# Designing a minibinder for an archaeal winged helix-turn-helix protein

The target is a winged helix-turn-helix domain-containing protein from Candidatus Bathyarchaeota archaeon.

Target sequence: MSENVFWMDDSILDPFQVKKKKRIDSIKNMLAKLKEVELKAFIAKISVDCGINGATARAYLEDLETAGYIQIKNGIITWKETDLTSQNQNS

Starting binder sequence: NFLLEPGLPRYWVFAQVRLKDEEKQEKIISELEKILPEGYVSPSVNDDDNLVILARVAGKSKEDAKERLRNEIKKIVPEIKDIKIEASAN

Here is the predicted structure of the unmutated complex.
């Protein structure tokens, strides 16, 4: 199995299934690296990056917040360093 | 770091660079990541001729921050003419 060939084909050919996985992974990677970013600016970035409209980009971010990966507060996205096995139930 | 100047406003700057040359794209990515404390640079997955940059840049104004990023890009690839840049107030 040649990962290099799939990687190159993946970047060119499979618009929906591969781009969906790439969108989610790319968004997580960017946010984990940035730690904190303005919501409006980030939506603009991923909208262009992924070829999606702003409403779809916003929906992805809201899903990530619901899943516990990020917090959106006062127009700022913050990456949550949360271990899924050791959640802080105390505020 | 140069972008940590106290007292200057900081702007999120979004830039798009139309550039077909993959080697020059990689050069821009590598060089900008060395000087940007906060940001992300990658080719667009939807259009790989479109290099997309999100950077937090200190500047006296939105226009100053935009021009600073433009100048850094042009230092790396001086022949670029297609740079679209927008800046956020926050």
């Amino acid at each position: 199995m040649s990962e290099n060939v799939f990687w190159m084909d993946d970047s060119i050919l499979d618009p929906f299934q591969v781009k969906k996985k790439k969108r989610i992974d790319s968004i997580k990677n960017m946010l984990a690296k940035l730690k904190e970013v303005e919501l409006k600016a980030f939506i603009a970035k991923i909208s262009v990056d992924c070829g999606i409209n702003g409403a779809t980009a916003r929906a992805y971010l809201e899903d990530l917040e619901t899943a516990g990966y990020i917090q959106i507060k006062n127009g700022i996205i913050t990456w949550k360093e949360t271990d899924l096995t050791s959640q802080n139930q105390n505020s | 770091n140069f972008l940590l100047e106290p007292g200057l406003p900081r702007y999120w700057v979004f830039a798009q660079v139309r550039l077909k040359d993959e080697e020059k794209q990689e050069k821009i990515i590598s060089e900008l990541e060395k000087i940007l404390p906060e940001g992300y640079v990658s080719p667009s997955v939807n259009d790989d001729d479109n290099l997309v940059i999100l950077a937090r840049v200190a500047g006296k104004s939105k226009e100053d921050a935009k021009e600073r990023l433009r100048n850094e890009i042009k230092k790396i690839v001086p022949e670029i003419k297609d740079i679209k840049i927008e800046a956020s107030a926050n």

Every structure and binding effect described here is predicted by computation rather than measured.

## Valine 52 to glycine, leucine 54 to tryptophan

Judge these two replacements in the binder's third strand: does predicted binding drop? Yes, it drops. The parent, meaning the best design so far, remains the starting sequence. Neither design settles into a reliable position on the target, so contacts cannot explain the loss.

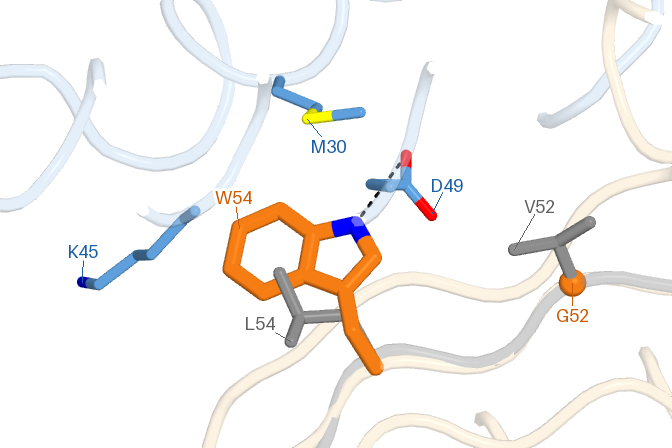
Valine 52 to glycine and leucine 54 to tryptophan near target Met30, Lys45 and Asp49, with old side chains gray, new ones orange and target residues blue. Here and below, any dashes link polar atoms that lie close in one sampled model; the text follows the consensus of the predictions, so the two can differ.

## Glutamate 38 to serine

Would glutamate 38 to serine be preferred over the parent? Yes, it is predicted to bind better and becomes the parent. The binder, previously hard to place, now docks with this loop serine just brushing target Lys33. So faint a contact does not explain the gain.

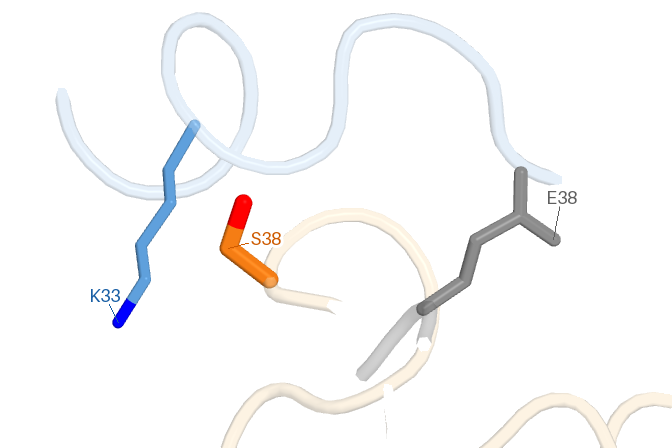
Glutamate 38 to serine beside target Lys33.

## Phenylalanine 14 to tryptophan, leucine 54 to tryptophan

How does predicted affinity change with these two tryptophans? It falls sharply. In the parent, first-strand Phe14 rests against target Ala44, Lys45 and Val48, while binder Leu54 meets target Ala41, Phe42 and Lys45. The variant has no dependable placement. The larger rings may crowd this target helix, though neither can be blamed alone.

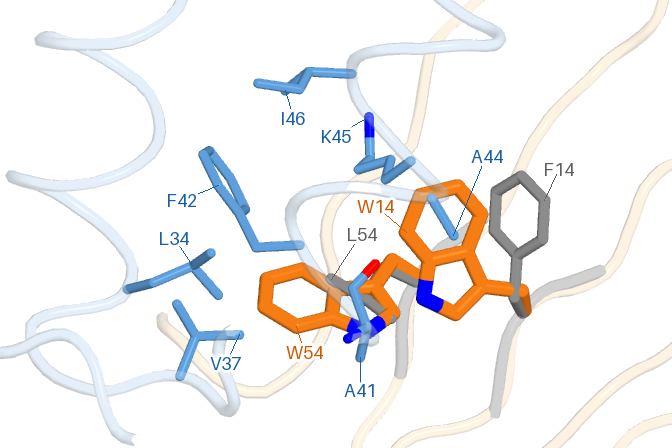
Phenylalanine 14 to tryptophan and leucine 54 to tryptophan, overlaid on the parent's pose near target Ala41, Phe42, Ala44 and Lys45.

## Glycine 39 to threonine

Compare glycine 39 to threonine with the parent: which is predicted to bind more tightly? The parent. Its loop glycine grazes target Lys33 and Leu34, whereas with threonine the docking becomes uncertain. A side chain that branches next to the backbone may suit this loop poorly.

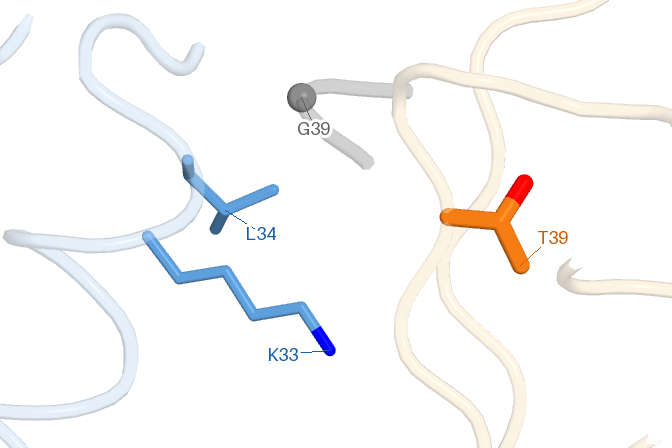
Glycine 39 to threonine, overlaid on the parent's pose beside target Lys33 and Leu34.

## Phenylalanine 14 to glutamine

Does predicted binding drop with phenylalanine 14 to glutamine? Yes, steeply. The parent's ring covers target Ala44, Lys45 and Val48, and without it the binder cannot be reliably placed. Polar, flexible glutamine is probably a poor partner for these nonpolar groups, which include the lysine's hydrocarbon stem.

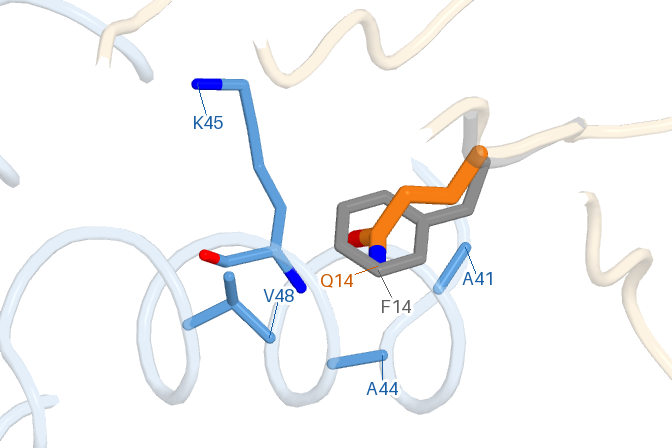
Phenylalanine 14 to glutamine, overlaid on the parent's pose near target Ala41, Ala44, Lys45 and Val48.

## Valine 52 to threonine

Would valine 52 to threonine be favored over the parent? Yes, its computed binding is better, and it is carried forward. The binder's valine lies against target Lys45 and Val48. Threonine keeps that shape but offers a hydroxyl, and its hydrogen bonds to target Lys45 and Asp49 plausibly explain the gain.

The surroundings shift too. Binder Tyr40 settles against target Met30, Lys33 and Lys45. Binder Ser42 leaves target Leu34, and both its backbone and binder Ser44 lose hydrogen bonds to target Lys45.

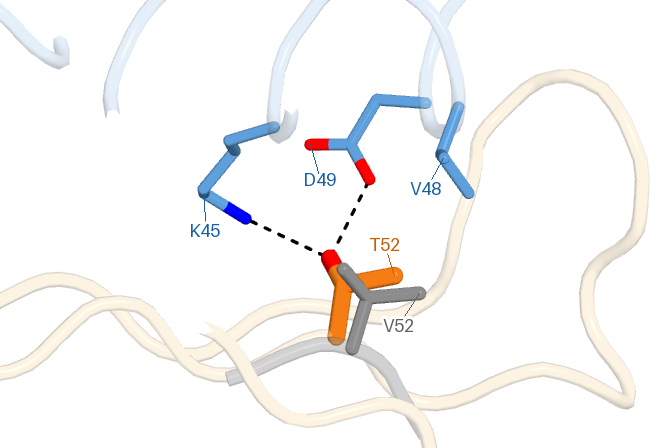
Valine 52 to threonine with target Lys45, Val48 and Asp49.

## Glycine 39 to arginine, arginine 56 to tyrosine

What happens to predicted affinity with this pair? It rises, and both replacements enter the parent. Binder Arg39 leans on target Leu34, which glycine only skims, probably using its long hydrocarbon stem. In the third strand, binder Tyr56 gives up arginine's faint touch on target Glu36.

Binder Ser42 returns to target Leu34 and meets Lys45, restoring its backbone hydrogen bond, while binder Tyr40 loses its packing. Neither replacement can take sole credit.

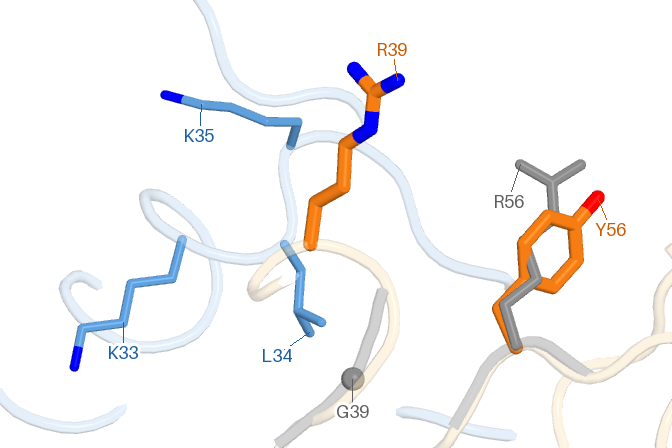
Glycine 39 to arginine and arginine 56 to tyrosine, with target Lys33, Leu34 and Lys35.

## Glutamine 16 to glutamate, threonine 52 to isoleucine

Which is modelled to bind more tightly, this variant or the parent? The parent, by far. Binder Ile52 rests on target Val48 but cannot make threonine's hydrogen bond to target Asp49. In the binder's first strand, Glu16 loses glutamine's contact with target Val48, and Phe14 leaves target Ala44. Either replacement could be costly.

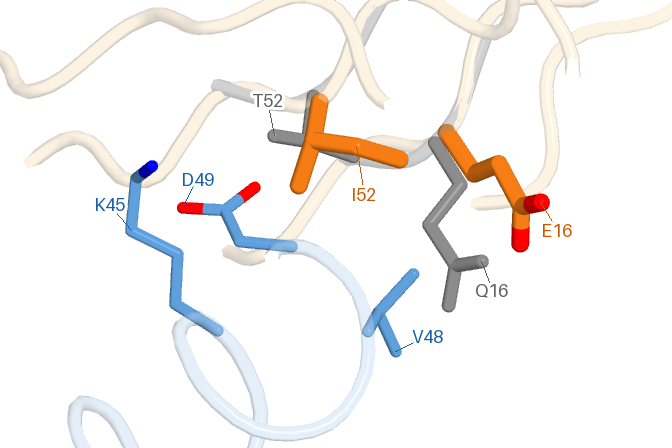
Glutamine 16 to glutamate and threonine 52 to isoleucine, with target Lys45, Val48 and Asp49.

## Valine 13 to isoleucine, serine 44 to aspartate

Judge this pair: does predicted binding drop? Yes, it does. Binder position 13 makes no lasting target contact either way. Binder Ser44, in the second strand, hydrogen-bonds to target Lys45 and Asp49. Aspartate forms a salt bridge with the former but brings negative charge close to the latter, and that repulsion may outweigh the attraction.

Binder Asn46 gains a hydrogen bond to the backbone of target Val48, while binder Ser42 loses its backbone bond to target Lys45.

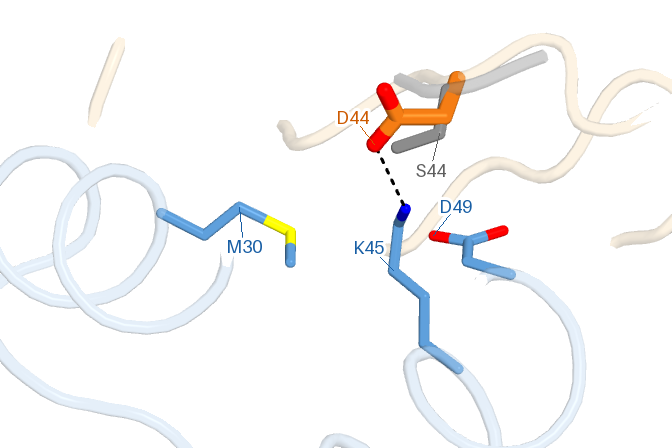
Serine 44 to aspartate with target Met30, Lys45 and Asp49.

## Threonine 52 to valine, serine 88 to glycine

Would this variant be preferred for engaging the target? No, the parent is predicted to bind far better. Binder Val52 trades the hydrogen bond to target Asp49 for packing against Lys45. In the fourth strand, binder Gly88 still grazes target Glu38 but no longer Ala41.

The binder again gains the Asn46 hydrogen bond and loses the Ser42 backbone bond. Threonine's earlier advantage over valine points to the missing hydroxyl, although glycine may contribute.

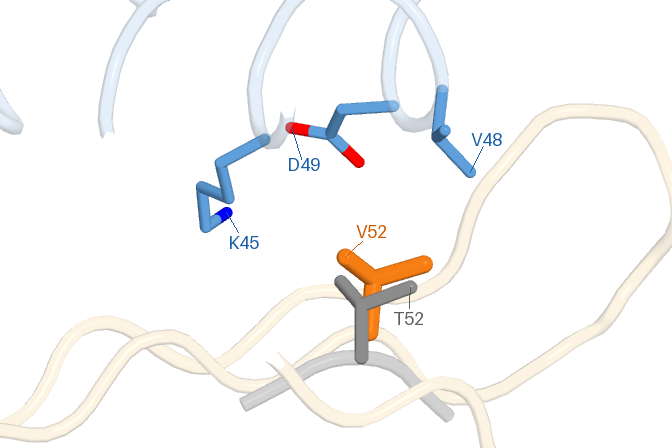
Threonine 52 to valine with target Lys45, Val48 and Asp49.

## Aspartate 47 to arginine, threonine 52 to valine

How does predicted affinity respond to these replacements? It falls a long way. The binder's loop Asp47 only brushes target Asp49, whereas arginine brings positive charge near target Lys19 and Arg23. Binder Val52 loses the hydrogen bond and merely skims target Lys45, Val48 and Asp49. Repulsion may compound the loss of the hydroxyl.

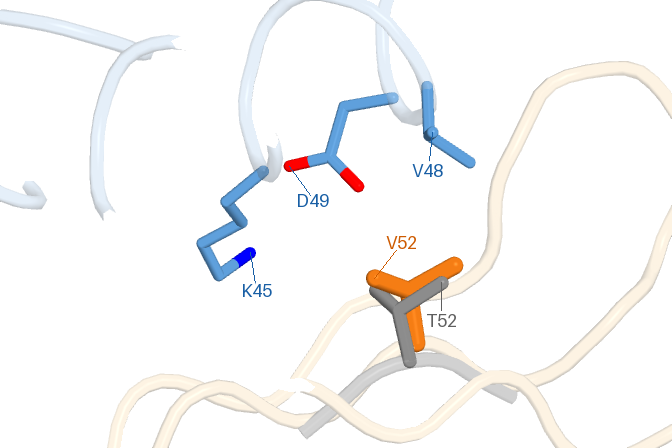
Threonine 52 to valine beside target Lys45, Val48 and Asp49.

## Leucine 54 to alanine

Compare leucine 54 to alanine with the parent: which should bind more tightly? The prediction strongly favors the parent. Its leucine fits against target Ala41, Phe42 and Lys45, and with alanine no convincing docking remains. A lone methyl group is probably too short to cover this hydrophobic patch.

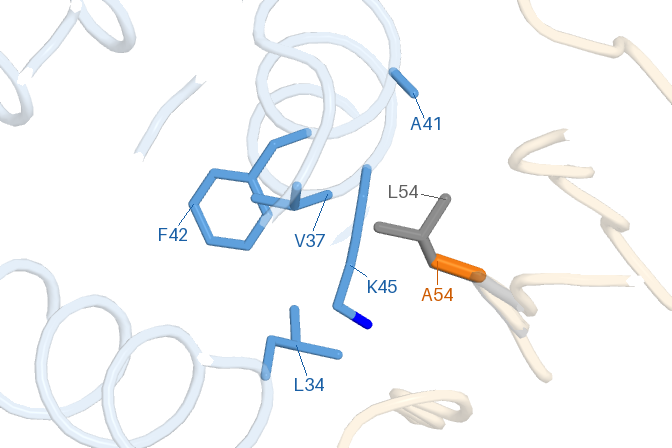
Leucine 54 to alanine, overlaid on the parent's pose near target Ala41, Phe42 and Lys45.

## Phenylalanine 14 to tyrosine, serine 38 to glycine

Does computed binding drop with this pair? Yes, sharply. Binder Tyr14 still covers target Ala44, Lys45 and Val48, and binder Gly38 still grazes target Lys33 and Leu34. Binder Thr52 gains a hydrogen bond to target Lys45, while binder Gln16 leaves target Val48.

These shifts hardly explain so large a loss. Burying tyrosine's hydroxyl or loosening the loop might be responsible.

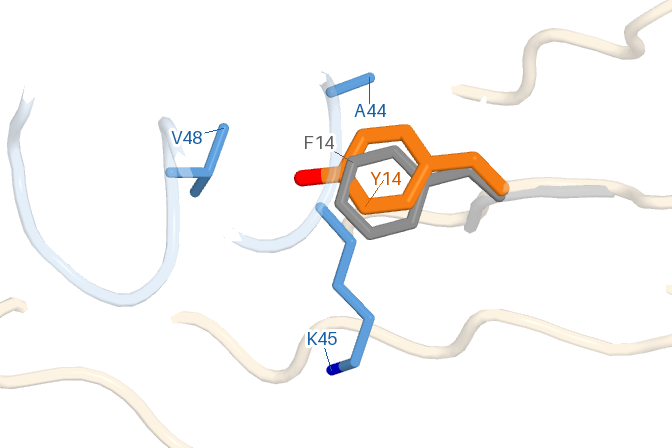
Phenylalanine 14 to tyrosine with target Ala44, Lys45 and Val48.

## Serine 42 to valine

Would serine 42 to valine be preferred over the parent? No, the parent's predicted binding is much better. This second-strand valine keeps serine's contacts with target Leu34 and Lys45, including the backbone hydrogen bond, and also reaches target Met30. Binder Thr52 even adds a hydrogen bond to target Lys45. The contacts do not explain the loss, though valine may crowd the lysine or deny it a polar neighbor.

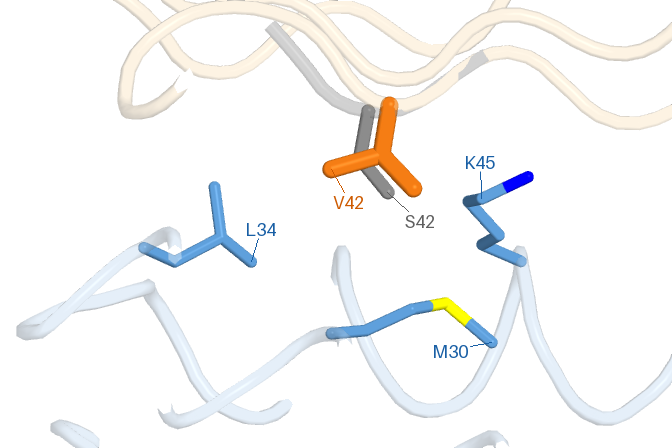
Serine 42 to valine with target Met30, Leu34 and Lys45.

## Aspartate 47 to serine, leucine 54 to tyrosine

What do these replacements do to predicted affinity? It falls steeply. The parent's Asp47 scarcely meets target Asp49, while its Leu54 sits against target Ala41, Phe42 and Lys45. The variant cannot be placed with confidence. An oversized ring at 54 would fit the tryptophan results, but no trial tests an aromatic there alone.

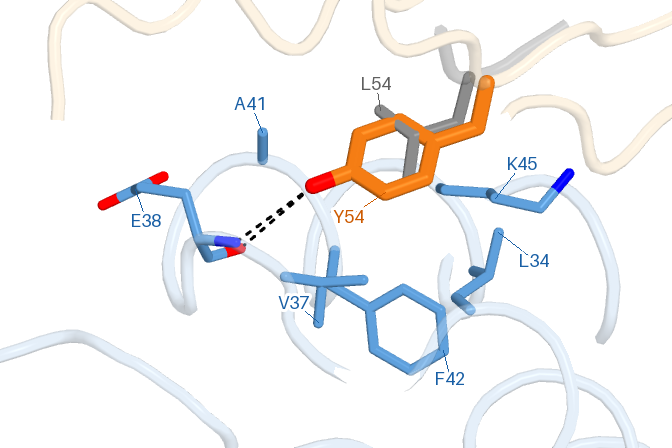
Leucine 54 to tyrosine with target Leu34, Val37, Ala41, Phe42 and Lys45.

## Serine 38 to aspartate, alanine 89 to asparagine

Which is predicted to bind more tightly, this variant or the parent? Neither; they look equivalent, and the parent stays. Before and after, binder position 38 brushes target Lys33 and Leu34, and binder position 89 brushes target Glu38. Both loop sites seem peripheral. Since aspartate is tolerated here, the earlier gain at 38 may not come simply from removing charge.

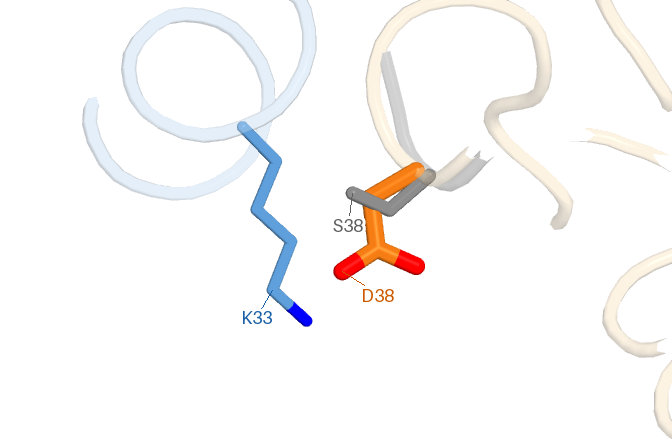
Serine 38 to aspartate beside target Lys33.

## Threonine 52 to histidine

Judge threonine 52 to histidine: does predicted binding drop? Yes, greatly. Histidine keeps a hydrogen bond to target Asp49 and adds packing against Val48. However, binder Phe14 loses target Ala44, and binder Leu54 loses target Ala41. The bulkier ring may lift these neighbors, suggesting that size matters alongside hydrogen bonding.

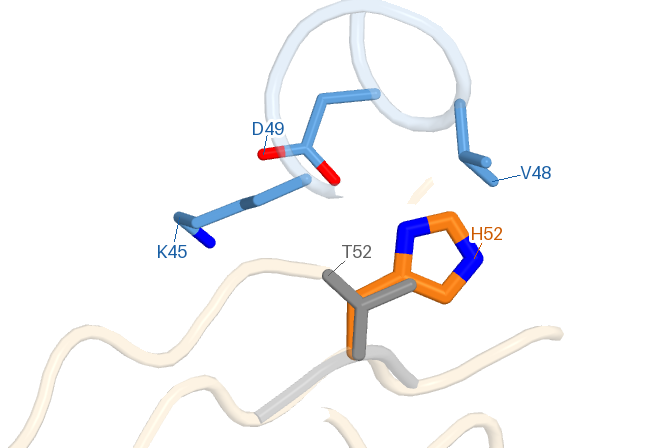
Threonine 52 to histidine with target Lys45, Val48 and Asp49.

## Tyrosine 56 to arginine, glutamate 72 to histidine

Would this variant be favored over the parent? Yes, it is predicted to bind better, and both replacements are kept. Neither binder position 56 nor position 72, in the second helix, steadily contacts the target before or after. Binder Ser42 gains another hydrogen bond to target Lys45. The benefit appears indirect and cannot be assigned to either replacement.

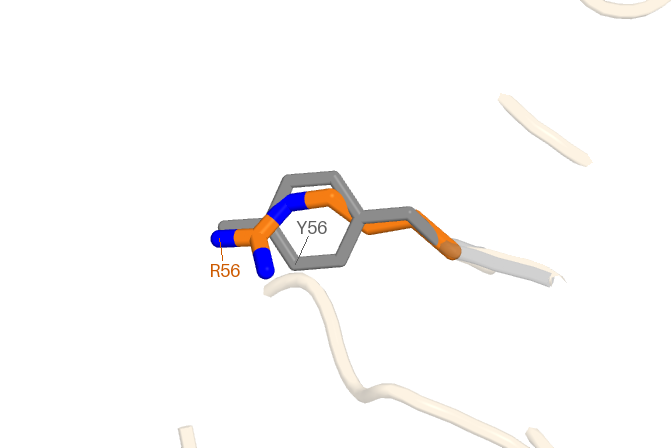
Tyrosine 56 to arginine, with no target residue near enough to draw.

## Arginine 39 to valine

How does predicted affinity change with arginine 39 to valine? It falls, so arginine stays. The parent's Arg39 lies along target Leu34 and Lys35, whereas valine hardly reaches Leu34.

Binder Glu33 gains a salt bridge to target Lys33, and binder Tyr40 meets target Met30 and Lys33. However, binder Ser42 loses its packing against target Leu34 and Lys45 and its backbone hydrogen bond. As with threonine, a short branched side chain seems ill suited here.

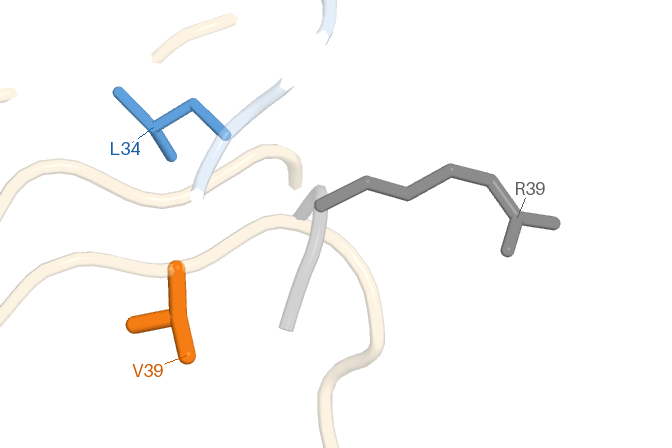
Arginine 39 to valine beside target Leu34.

## What the target wants from a binder

The best design combines glutamate 38 to serine, glycine 39 to arginine, valine 52 to threonine and glutamate 72 to histidine, with position 56 back at arginine. It has a confidently modelled interface and is predicted to bind far better than the start.

Final binder sequence: NFLLEPGLPRYWVFAQVRLKDEEKQEKIISELEKILPSRYVSPSVNDDDNLTILARVAGKSKEDAKERLRNHIKKIVPEIKDIKIEASAN

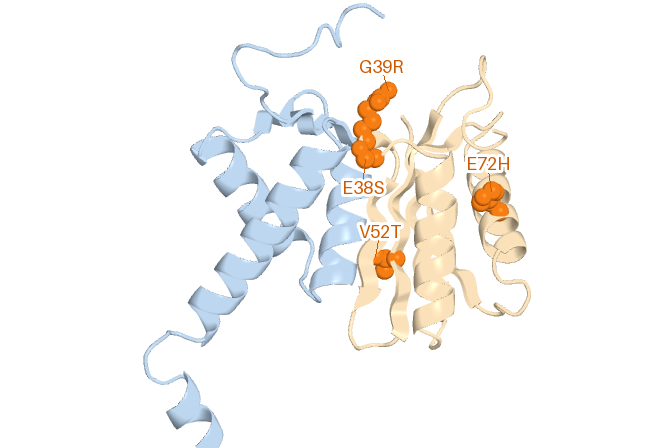
The final complex, with the target pale blue, the binder pale orange and side chains that differ from the start as orange spheres.

The predictions favor binder strands that lay closely fitted hydrophobic side chains against the target's helical surface. Binder Phe14 covers target Ala44, Lys45 and Val48, and binder Leu54 meets target Phe42 and Lys45. Binder Trp12, never varied, rests on target Leu34, Val37, Glu38 and Ala41. Long side chains extend the contact, with binder Gln16 on target Val48 and binder Arg39 on target Leu34 and Lys35.

Around target Lys45 and Asp49, they favor small hydroxyl-bearing binder residues: Ser42 bonds to the lysine, Thr52 to the aspartate and Ser44 to both.

In the binder, they argue against glutamine at 14, alanine at 54 and probably larger rings at either. They also disfavor valine at 42, nonpolar or bulky residues at 52, short branched residues at 39 and, more tentatively, charges placed beside like charges on the target.